# Antibody Fv design against CutA

The target is the divalent-cation tolerance protein CutA from the Patescibacteria group: MAKSGYLRVLISAENSAQANTILDALLGKKLVAGGMITKGPAKVWWKGEIVEMEYYNISVLTKEMHRKAVIAQVKQVSVEEVPMIALFPLEGNKELLDWIDVSIR

Starting Fv, numbered sequentially along each chain: VH: EVQLQQSGAELVKPGASVKLSCTASGFTSDLYVAHWVKQRPEQGLEWIGRIIPIDGDIRYDPKFQGKATITADTSSNSAYLQVSSLTSEDTAVYYCARTDFLHKAMEYWGQGTSVTVSS VL: DIQMTQTTSSLSASLGDRVTISCRASQDILKLLNWYQQKPDGTVKLLIYYASNLHSGVPSRFSGSGSGTDYSLTISNLEQEDVATYFCQQFLGDLRTFGGGTKLEIK

Predicted starting complex, target first:
């Protein structure tokens, strides 16, 4: 991208303790400006079957320049071998983007 | 259920190499991690490294870098450990173990392969 | 480089006893720790993952606890089949490190 972009990152977590551990690790390294943990029912394909589960999702806000560092940190502290990490380009009001810029490295 | 069957015991000379195998059977997918673990006589467990066969990603404990080579063959559902430049320190039982993509816990273990290095 | 220490290498106890096995990490490992059992015949099994979660099929007399650098495995109501060596193992980051093991015998 020609200009530094912003990202919303969705991260899977097995349970509340894991979700908080992952979010705290990202915040502690100032890789993300903030995050929201949500919990809800999920259905996924797993080993040829549709499996129903309770799923934790961590939504964090960061900059494109931290993409690799966020992924690496999640992989280091997650209990899952391959945690789901989805990255979305973020647009927002100027105040939101300013907050991200001043909050992280 | 996943079962891990390891190759048979090895008697080898110092300076040689040995290649051990671990083959899974039962309902499995290509989404797993294969680990190798060493246990010297009357000693504890030492992690050697692991491979993610579907993408070929490998990590070794620094202690085994250059000493061990881990490979995998998804078509035969097998993982391999080669130990080179054998010395008496390599006399051990070698275990394979597996995780699935859900957890970083070695849920399945092979029976172990005894390697004896003698002159 | 994370080191895992089980200071007690051998432990004797009686049937029915409550036994606690300790494991210490050289740094905070964020509860990223597993416990394994190795029977005298060499068979290895996962007991507990993520410090306190009992693996499927493991008797409820096994439990794990701890945080930070200090972790423990507890066996209540000790049975003859619990004669084994117990290993903790950290999984923070890309490396895995076992503790030295604690051999449990019944007197």
């Amino acid at each position: 991208m020609a200009k530094s972009g912003y990202l919303r990152v969705l991260i899977s977590a097995e349970n509340s303790a894991q979700a908080n551990t992952i979010l705290d690790a990202l915040l502690g390294k100032k890789l993300v400006a903030g995050g929201m943990i949500t919990k809800g029912p999920a259905k996924v394909w797993w080993k040829g079957e549709i499996v129903e589960m309770e799923y934790y999702n961590i939504s964090v806000l960061t900059k494109e320049m931290h993409r690799k560092a966020v992924i690496a940190q999640v992989k280091q502290v997650s209990v899952e071998e391959v945690p789901m990490i989805a990255l979305f380009p973020l647009e927002g009001n100027k105040e939101l983007l300013d907050w991200i810029d001043v909050s992280i490295r | 259920e996943v079962q891990l069957q390891q190759s048979g015991a090895e008697l080898v000379k110092p300076g040689a190499s040995v290649k051990l195998s671990c083959t899974a059977s039962g309902f499995t997918s290509d989404l797993y991690v294969a680990h190798w673990v060493k246990q010297r006589p009357e000693q504890g467990l030492e992690w050697i490294g692991r491979i993610i066969p579907i993408d070929g990603d490998i990590r070794y404990d620094p202690k085994f870098q250059g000493k061990a080579t881990i490979t995998a063959d998804t078509s035969s559902n097998s993982a391999y450990l080669q130990v080179s430049s054998l010395t008496s320190e390599d006399t051990a039982v070698y275990y394979c173990a597996r995780t699935d993509f859900l957890h970083k816990a070695m849920e399945y273990w092979g029976q172990g392969t005894s390697v004896t290095v003698s002159s | 480089d994370i080191q895992m220490t089980q200071t007690t290498s051998s432990l004797s106890a009686s049937l029915g006893d409550r036994v606690t096995i300790s494991c210490r990490a050289s740094q905070d490992i964020l509860k990223l720790l597993n416990w394994y059992q190795q029977k005298p015949d060499g068979t290895v099994k996962l007991l507990i993952y993520y410090a306190s979660n009992l693996h499927s099929g493991v008797p409820s007399r096994f439990s794990g606890s701890g945080s930070g650098t200090d972790y423990s495995l507890t066996i209540s109501n000790l049975e003859q089949e619990d004669v084994a060596t117990y290993f903790c193992q950290q999984f923070l980051g890309d490396l895995r490190t076992f503790g030295g093991g604690t051999k449990l015998e019944i007197k």

Every structure and binding outcome here is computed rather than measured.

## The light-chain face and its neighbours

The first mutant combines light-chain L32Y and Y50F. L32 rests against target V77, while Y50 hydrogen-bonds to target Q18 and touches V79. Versus the starting design, it is predicted to bind far worse. No reliable complex emerges; crowding at position 32 or the missing hydroxyl could be responsible.

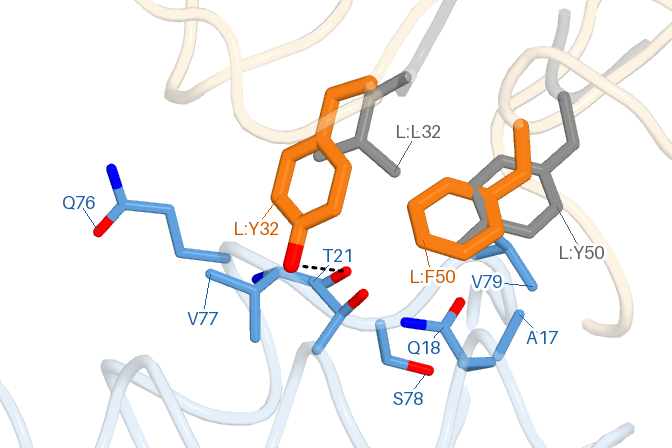
Light-chain Y50F and L32Y near target Q18, V77 and V79, with old side chains gray, new ones orange and target residues blue. These views use one predicted model apiece and draw its polar contacts as dashes; the text goes by what most predictions agree on, which may be fewer bonds.

Heavy-chain L102M changes a contact with target W46, while light-chain L32I and Y50I alter the residues facing target V77, Q18 and V79. As for this trio, the binder ends up with much weaker predicted binding. The model cannot place it reliably, so hydrophobic character alone seems insufficient at these positions.

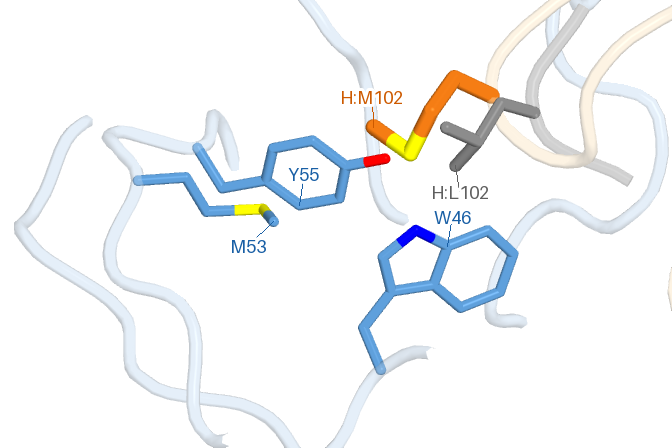
Heavy-chain L102M near target W46, M53 and Y55.

Heavy-chain D55N alters a residue with no stable target contact, and light-chain Y49F a framework residue that grazes target E14. Basically, the pair pushes predicted binding upward, and this mutant becomes the current lead. F49 meets target V79, plausibly a good partner for a ring without a hydroxyl. Heavy-chain L31 also reaches target W46, while heavy-chain T99 loses its hydrogen bond to target E81.

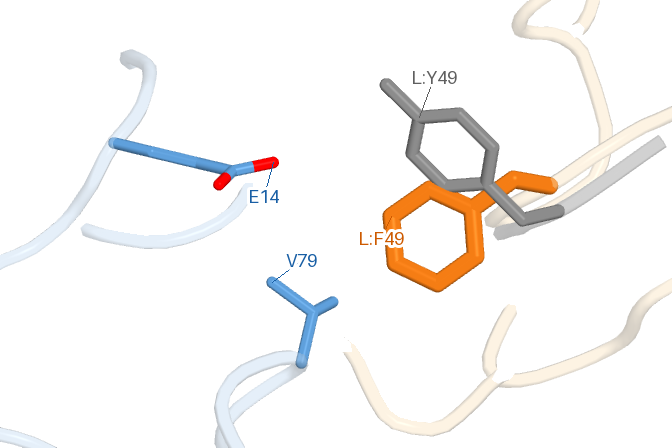
Light-chain Y49F near target E14 and V79.

## Around target E80, E81 and V79

Next come heavy-chain R50K and L102R. R50 has no lasting contact, and L102 shares a backbone hydrogen bond with target E81. Should both be made, recognition of the target is expected to improve, so both are carried forward. K50 forms a salt bridge with target E81, while R102 forms one with target E80 and lies against W46. The backbone bond to E81 passes to heavy-chain F101. Well-placed positive charge probably suits this acidic stretch, though neither replacement is tested alone.

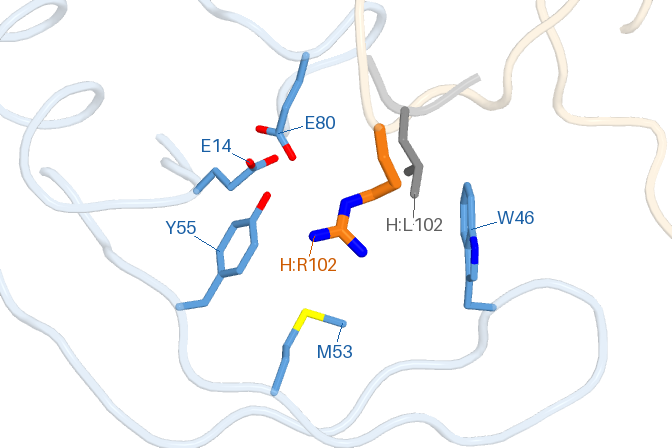
Heavy-chain L102R near target W46, M53 and E80.

Light-chain L30V, F49W and G93P change, respectively, contacts with target T21 and V77, a contact with V79, and a backbone hydrogen bond to Q76. Versus the current lead, this mutant is predicted to bind much worse. V30 falls out of contact, W49 shifts to target E14, and P93 only brushes target Q76. Proline has no backbone NH and restricts the loop, which may explain the missing bond.

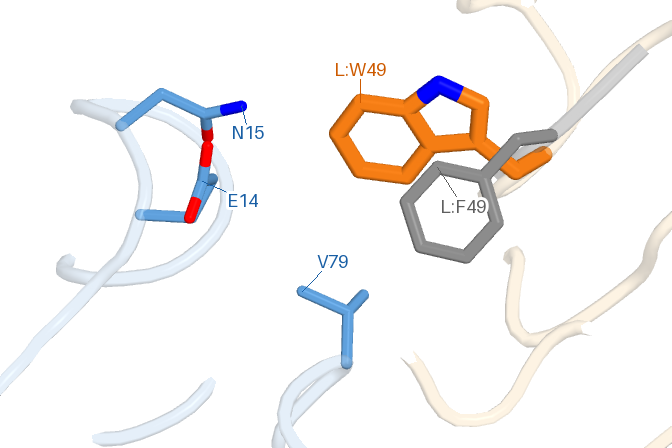
Light-chain F49W near target E14, N15 and V79.

Heavy-chain L31E, T99G and A105S all affect residues lacking steady target contacts in the current lead. As for these replacements, the binder ends up binding better in the prediction, and the mutant becomes the current lead. E31 just grazes target W46, and heavy-chain D100 leaves target K47. The contacts do not explain the gain.

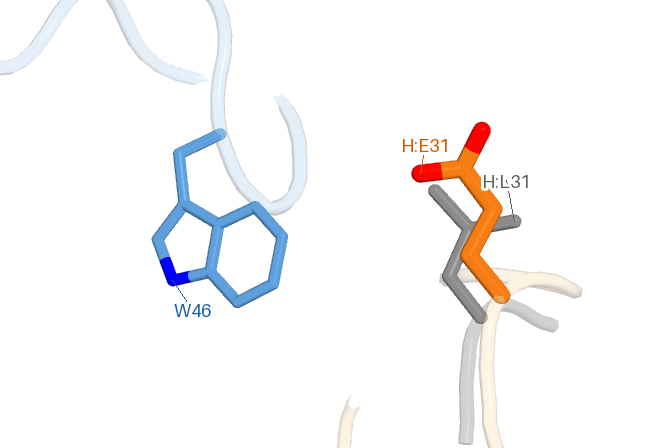
Heavy-chain L31E near target W46.

Heavy-chain K104I is paired with light-chain R96T. K104 hydrogen-bonds to the target backbone at K75, Q76, S78 and V79 and lies along V79 to E81; R96 forms a salt bridge with target E81. Basically, the pair pushes predicted binding sharply downward. No dependable pose results, probably because isoleucine cannot donate lysine's side-chain hydrogen bonds and threonine cannot supply arginine's charge.

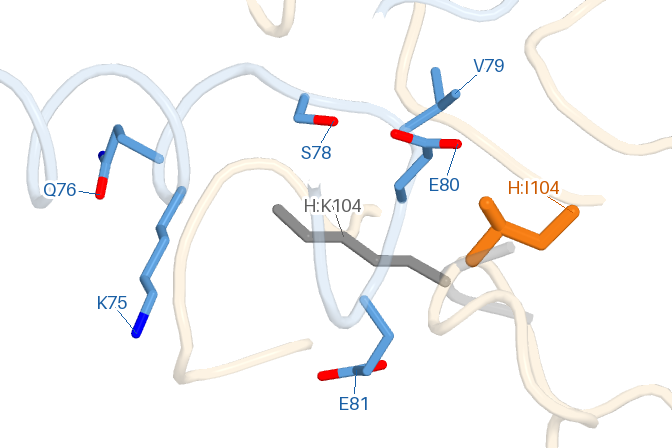
Heavy-chain K104I laid onto the earlier design's pose, near target K75, Q76 and S78 to E81.

## The patch at target Q18, V77 and V79

Light-chain L32I, Y50L and G93Q change the residues meeting target V77, Q18 and V79, and the Q76 backbone. Should they be made, predicted recognition deteriorates greatly. Q93 keeps the backbone bond, but I32 and L50 both settle on target V79, losing their hold on V77 and Q18. The altered shapes seem to cover less of the patch.

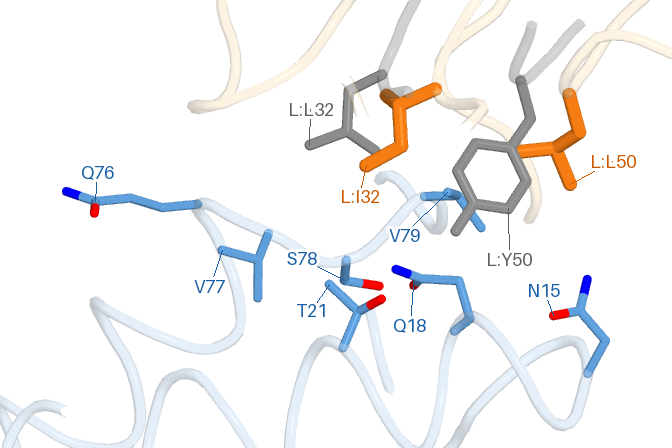
Light-chain Y50L and L32I near target Q18, V77 and V79.

Light-chain L32E and F49M replace the residues against target V77 and V79. Versus the current lead, the modelled mutant binds worse. E32 moves to target V79, M49 loses contact, and heavy-chain H103 gives up its hydrogen bond to target E14. A carboxylate is probably a poor partner for valine.

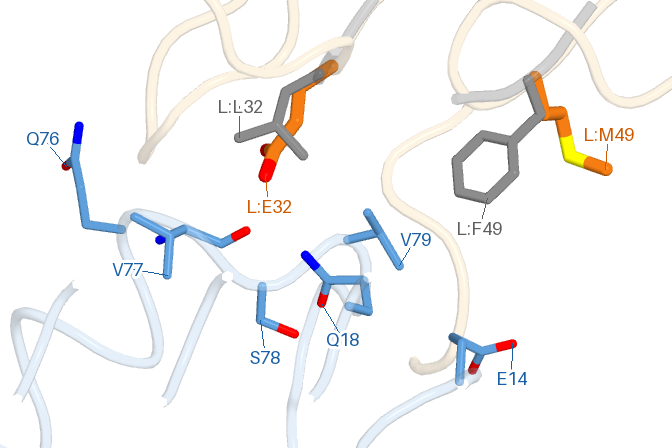
Light-chain L32E and F49M near target E14, V77 and V79.

Heavy-chain F101D joins light-chain L30K and Y50I. F101 touches target V82 and pairs with the E81 and V82 backbone; L30 meets target T21 and V77, and Y50 meets Q18 and V79. As for this combination, the binder ends up with far weaker predicted binding. K30 keeps its partners, but I50 loses target Q18, and D101 trades the backbone bonds for contact with target W46. The phenyl ring may help hold CDR-H3 in register.

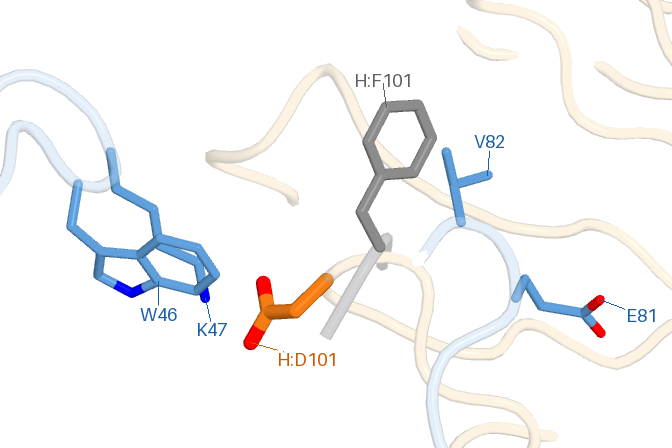
Heavy-chain F101D near target W46, E81 and V82.

## CDR-H3 and the surrounding loops

Heavy-chain R102S and K104R alter the residue now against target W46 and M53 and the lysine bonded to the target backbone. Basically, they push computed binding steeply downward. S102 retains only W46, while R104 keeps the lysine's bonds and adds one to the target E80 backbone. Lost packing or the bulkier arginine could be the cause; extra hydrogen bonding does not guarantee a gain.

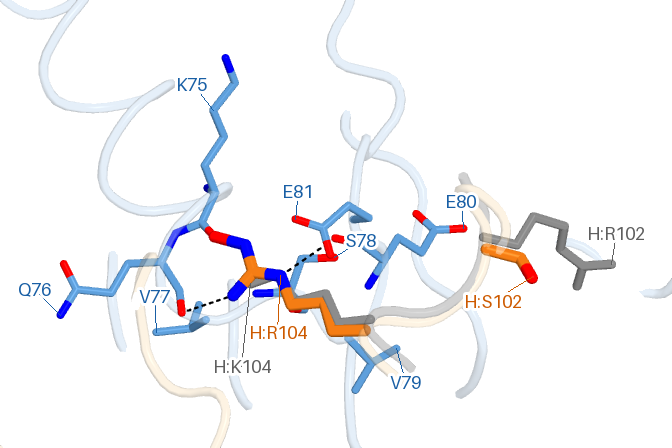
Heavy-chain K104R and R102S, with target K75 to E81.

Heavy-chain I54G and F101I accompany light-chain L32K. I54 has no stable contact, F101 engages target E81 and V82, and L32 touches target V77. Should all three be made, recognition is predicted to deteriorate severely. The pose is too uncertain to read, though charge beside a valine and loss of the F101 ring are plausible costs.

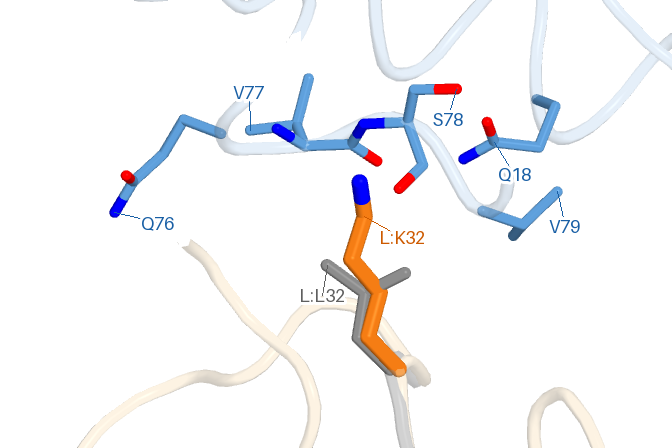
Light-chain L32K laid onto the earlier design's pose, near target Q76, V77 and V79.

Light-chain Y50F and R96Q change the ring against target Q18 and V79 and the arginine paired with target E81. Versus the current lead, this mutant is expected to bind far worse. F50 keeps both partners, whereas Q96 disengages, and heavy-chain K104 and light-chain L92 lose target Q76. The missing salt bridge is a likely contributor.

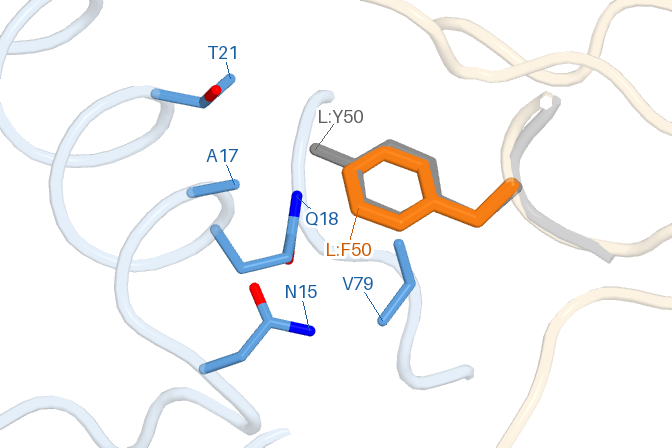
Light-chain Y50F near target Q18 and V79.

Heavy-chain I52W enlarges a residue that skims target V82, while light-chain R96D reverses the charge facing target E81. As for this pair, the binder ends up binding worse in the model. W52 hydrogen-bonds to target E81, but D96 makes no lasting contact. The new bond apparently cannot compensate for the salt bridge.

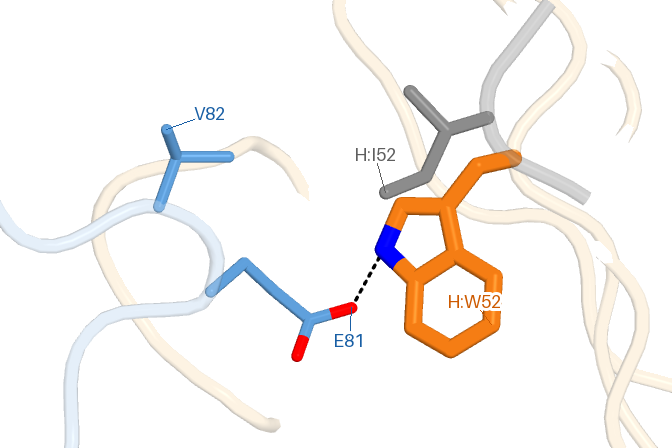
Heavy-chain I52W near target E81 and V82.

Heavy-chain H103R comes with light-chain L32K and L92H. H103 hydrogen-bonds to target E14, L32 touches target V77, and L92 touches target Q76 and V77. Basically, the set pushes predicted binding far downward. K32 bonds to the target Q76 and V77 backbone, but H92 hardly reaches the target and R103 abandons E14. Positive charge seems useful only where it fits.

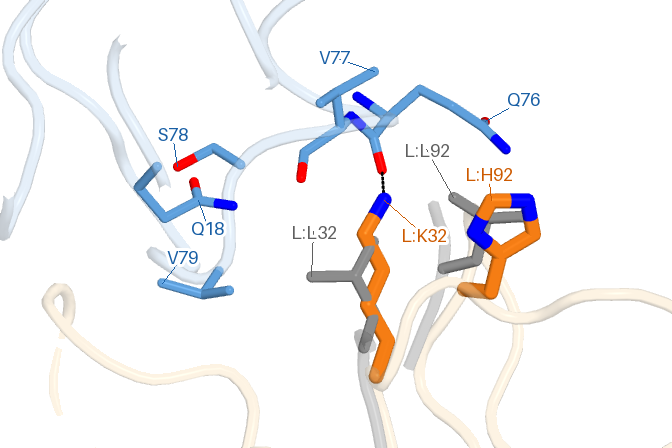
Light-chain L32K and L92H near target Q76 and V77.

## The aromatic residues around target V79

Light-chain L32I, Y50K and F91L alter contacts with target V77, Q18 and V79. Should they be made, predicted recognition deteriorates. K50 gains a salt bridge with target E14 but loses Q18, I32 shifts to target V79, and L91 loses contact, as does light-chain F49. Dismantling the aromatic cluster around V79 probably outweighs the new charge pair.

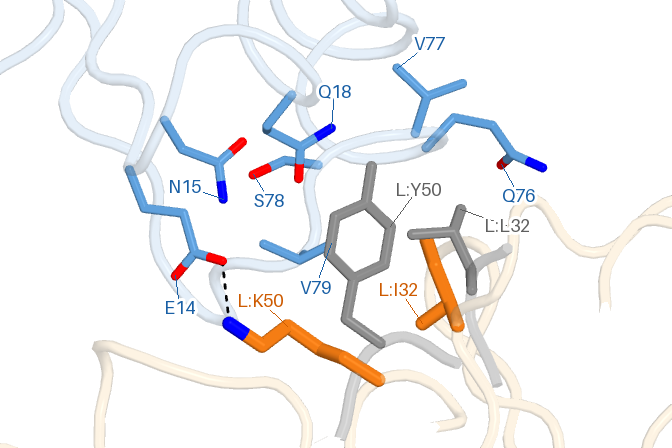
Light-chain Y50K and L32I near target E14, Q18, V77 and V79.

Light-chain F49W and Y50W enlarge rings touching target V79 and, for Y50, Q18; light-chain R96G removes a partner of target E81. Versus the current lead, the mutant is predicted to bind worse. Both tryptophans keep the old contacts and W50 adds target N15 and A17, but G96 touches nothing steadily. Wider coverage does not appear to offset the lost salt bridge.

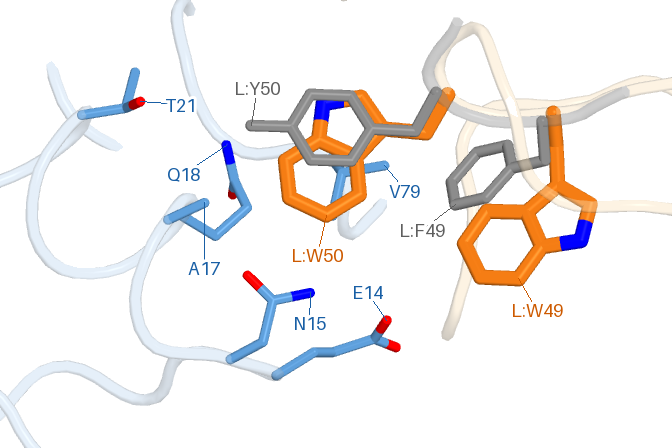
Light-chain Y50W and F49W near target N15, A17, Q18 and V79.

## What the target favors

The best design carries heavy-chain L31E, R50K, D55N, T99G, L102R and A105S, plus light-chain Y49F. Its interface is confidently modelled, and it is predicted to bind far better than the start.

Final sequence: VH: EVQLQQSGAELVKPGASVKLSCTASGFTSDEYVAHWVKQRPEQGLEWIGKIIPINGDIRYDPKFQGKATITADTSSNSAYLQVSSLTSEDTAVYYCARGDFRHKSMEYWGQGTSVTVSS VL: DIQMTQTTSSLSASLGDRVTISCRASQDILKLLNWYQQKPDGTVKLLIFYASNLHSGVPSRFSGSGSGTDYSLTISNLEQEDVATYFCQQFLGDLRTFGGGTKLEIK

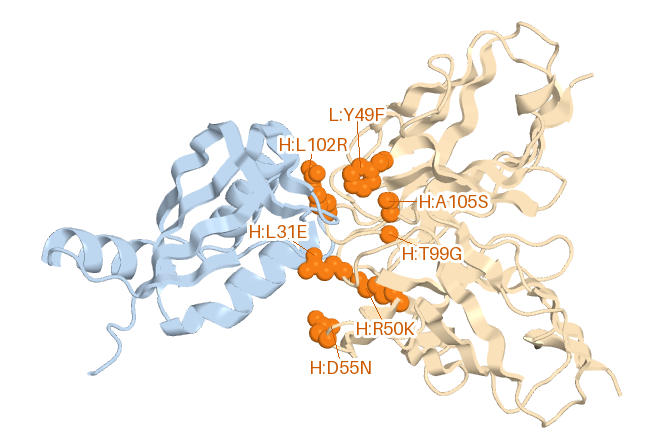
The final complex, with the target pale blue, the binder pale orange and side chains that differ from the start as orange spheres.

Because replacements come in groups, individual preferences are inferences. The predictions favor positive partners for target E81, from heavy-chain K50 and light-chain R96. In CDR-H3 they favor heavy-chain F101 against target V82, the long R102 across target W46 and M53, H103 at target E14, and K104 bonding to the target backbone from K75 to V79.

Target V79 appears to suit the aromatic rings of light-chain F49, Y50 and F91, with Y50 also reaching target Q18. Target V77 suits leucines at light-chain 30, 32 and 92, beside a G93 backbone that bonds to target Q76.

The predictions argue against removing the light-chain R96 charge, putting charged or differently shaped residues at light-chain 32, shrinking the aromatic rings, placing proline at light-chain 93, or trading established contacts for an isolated new polar bond.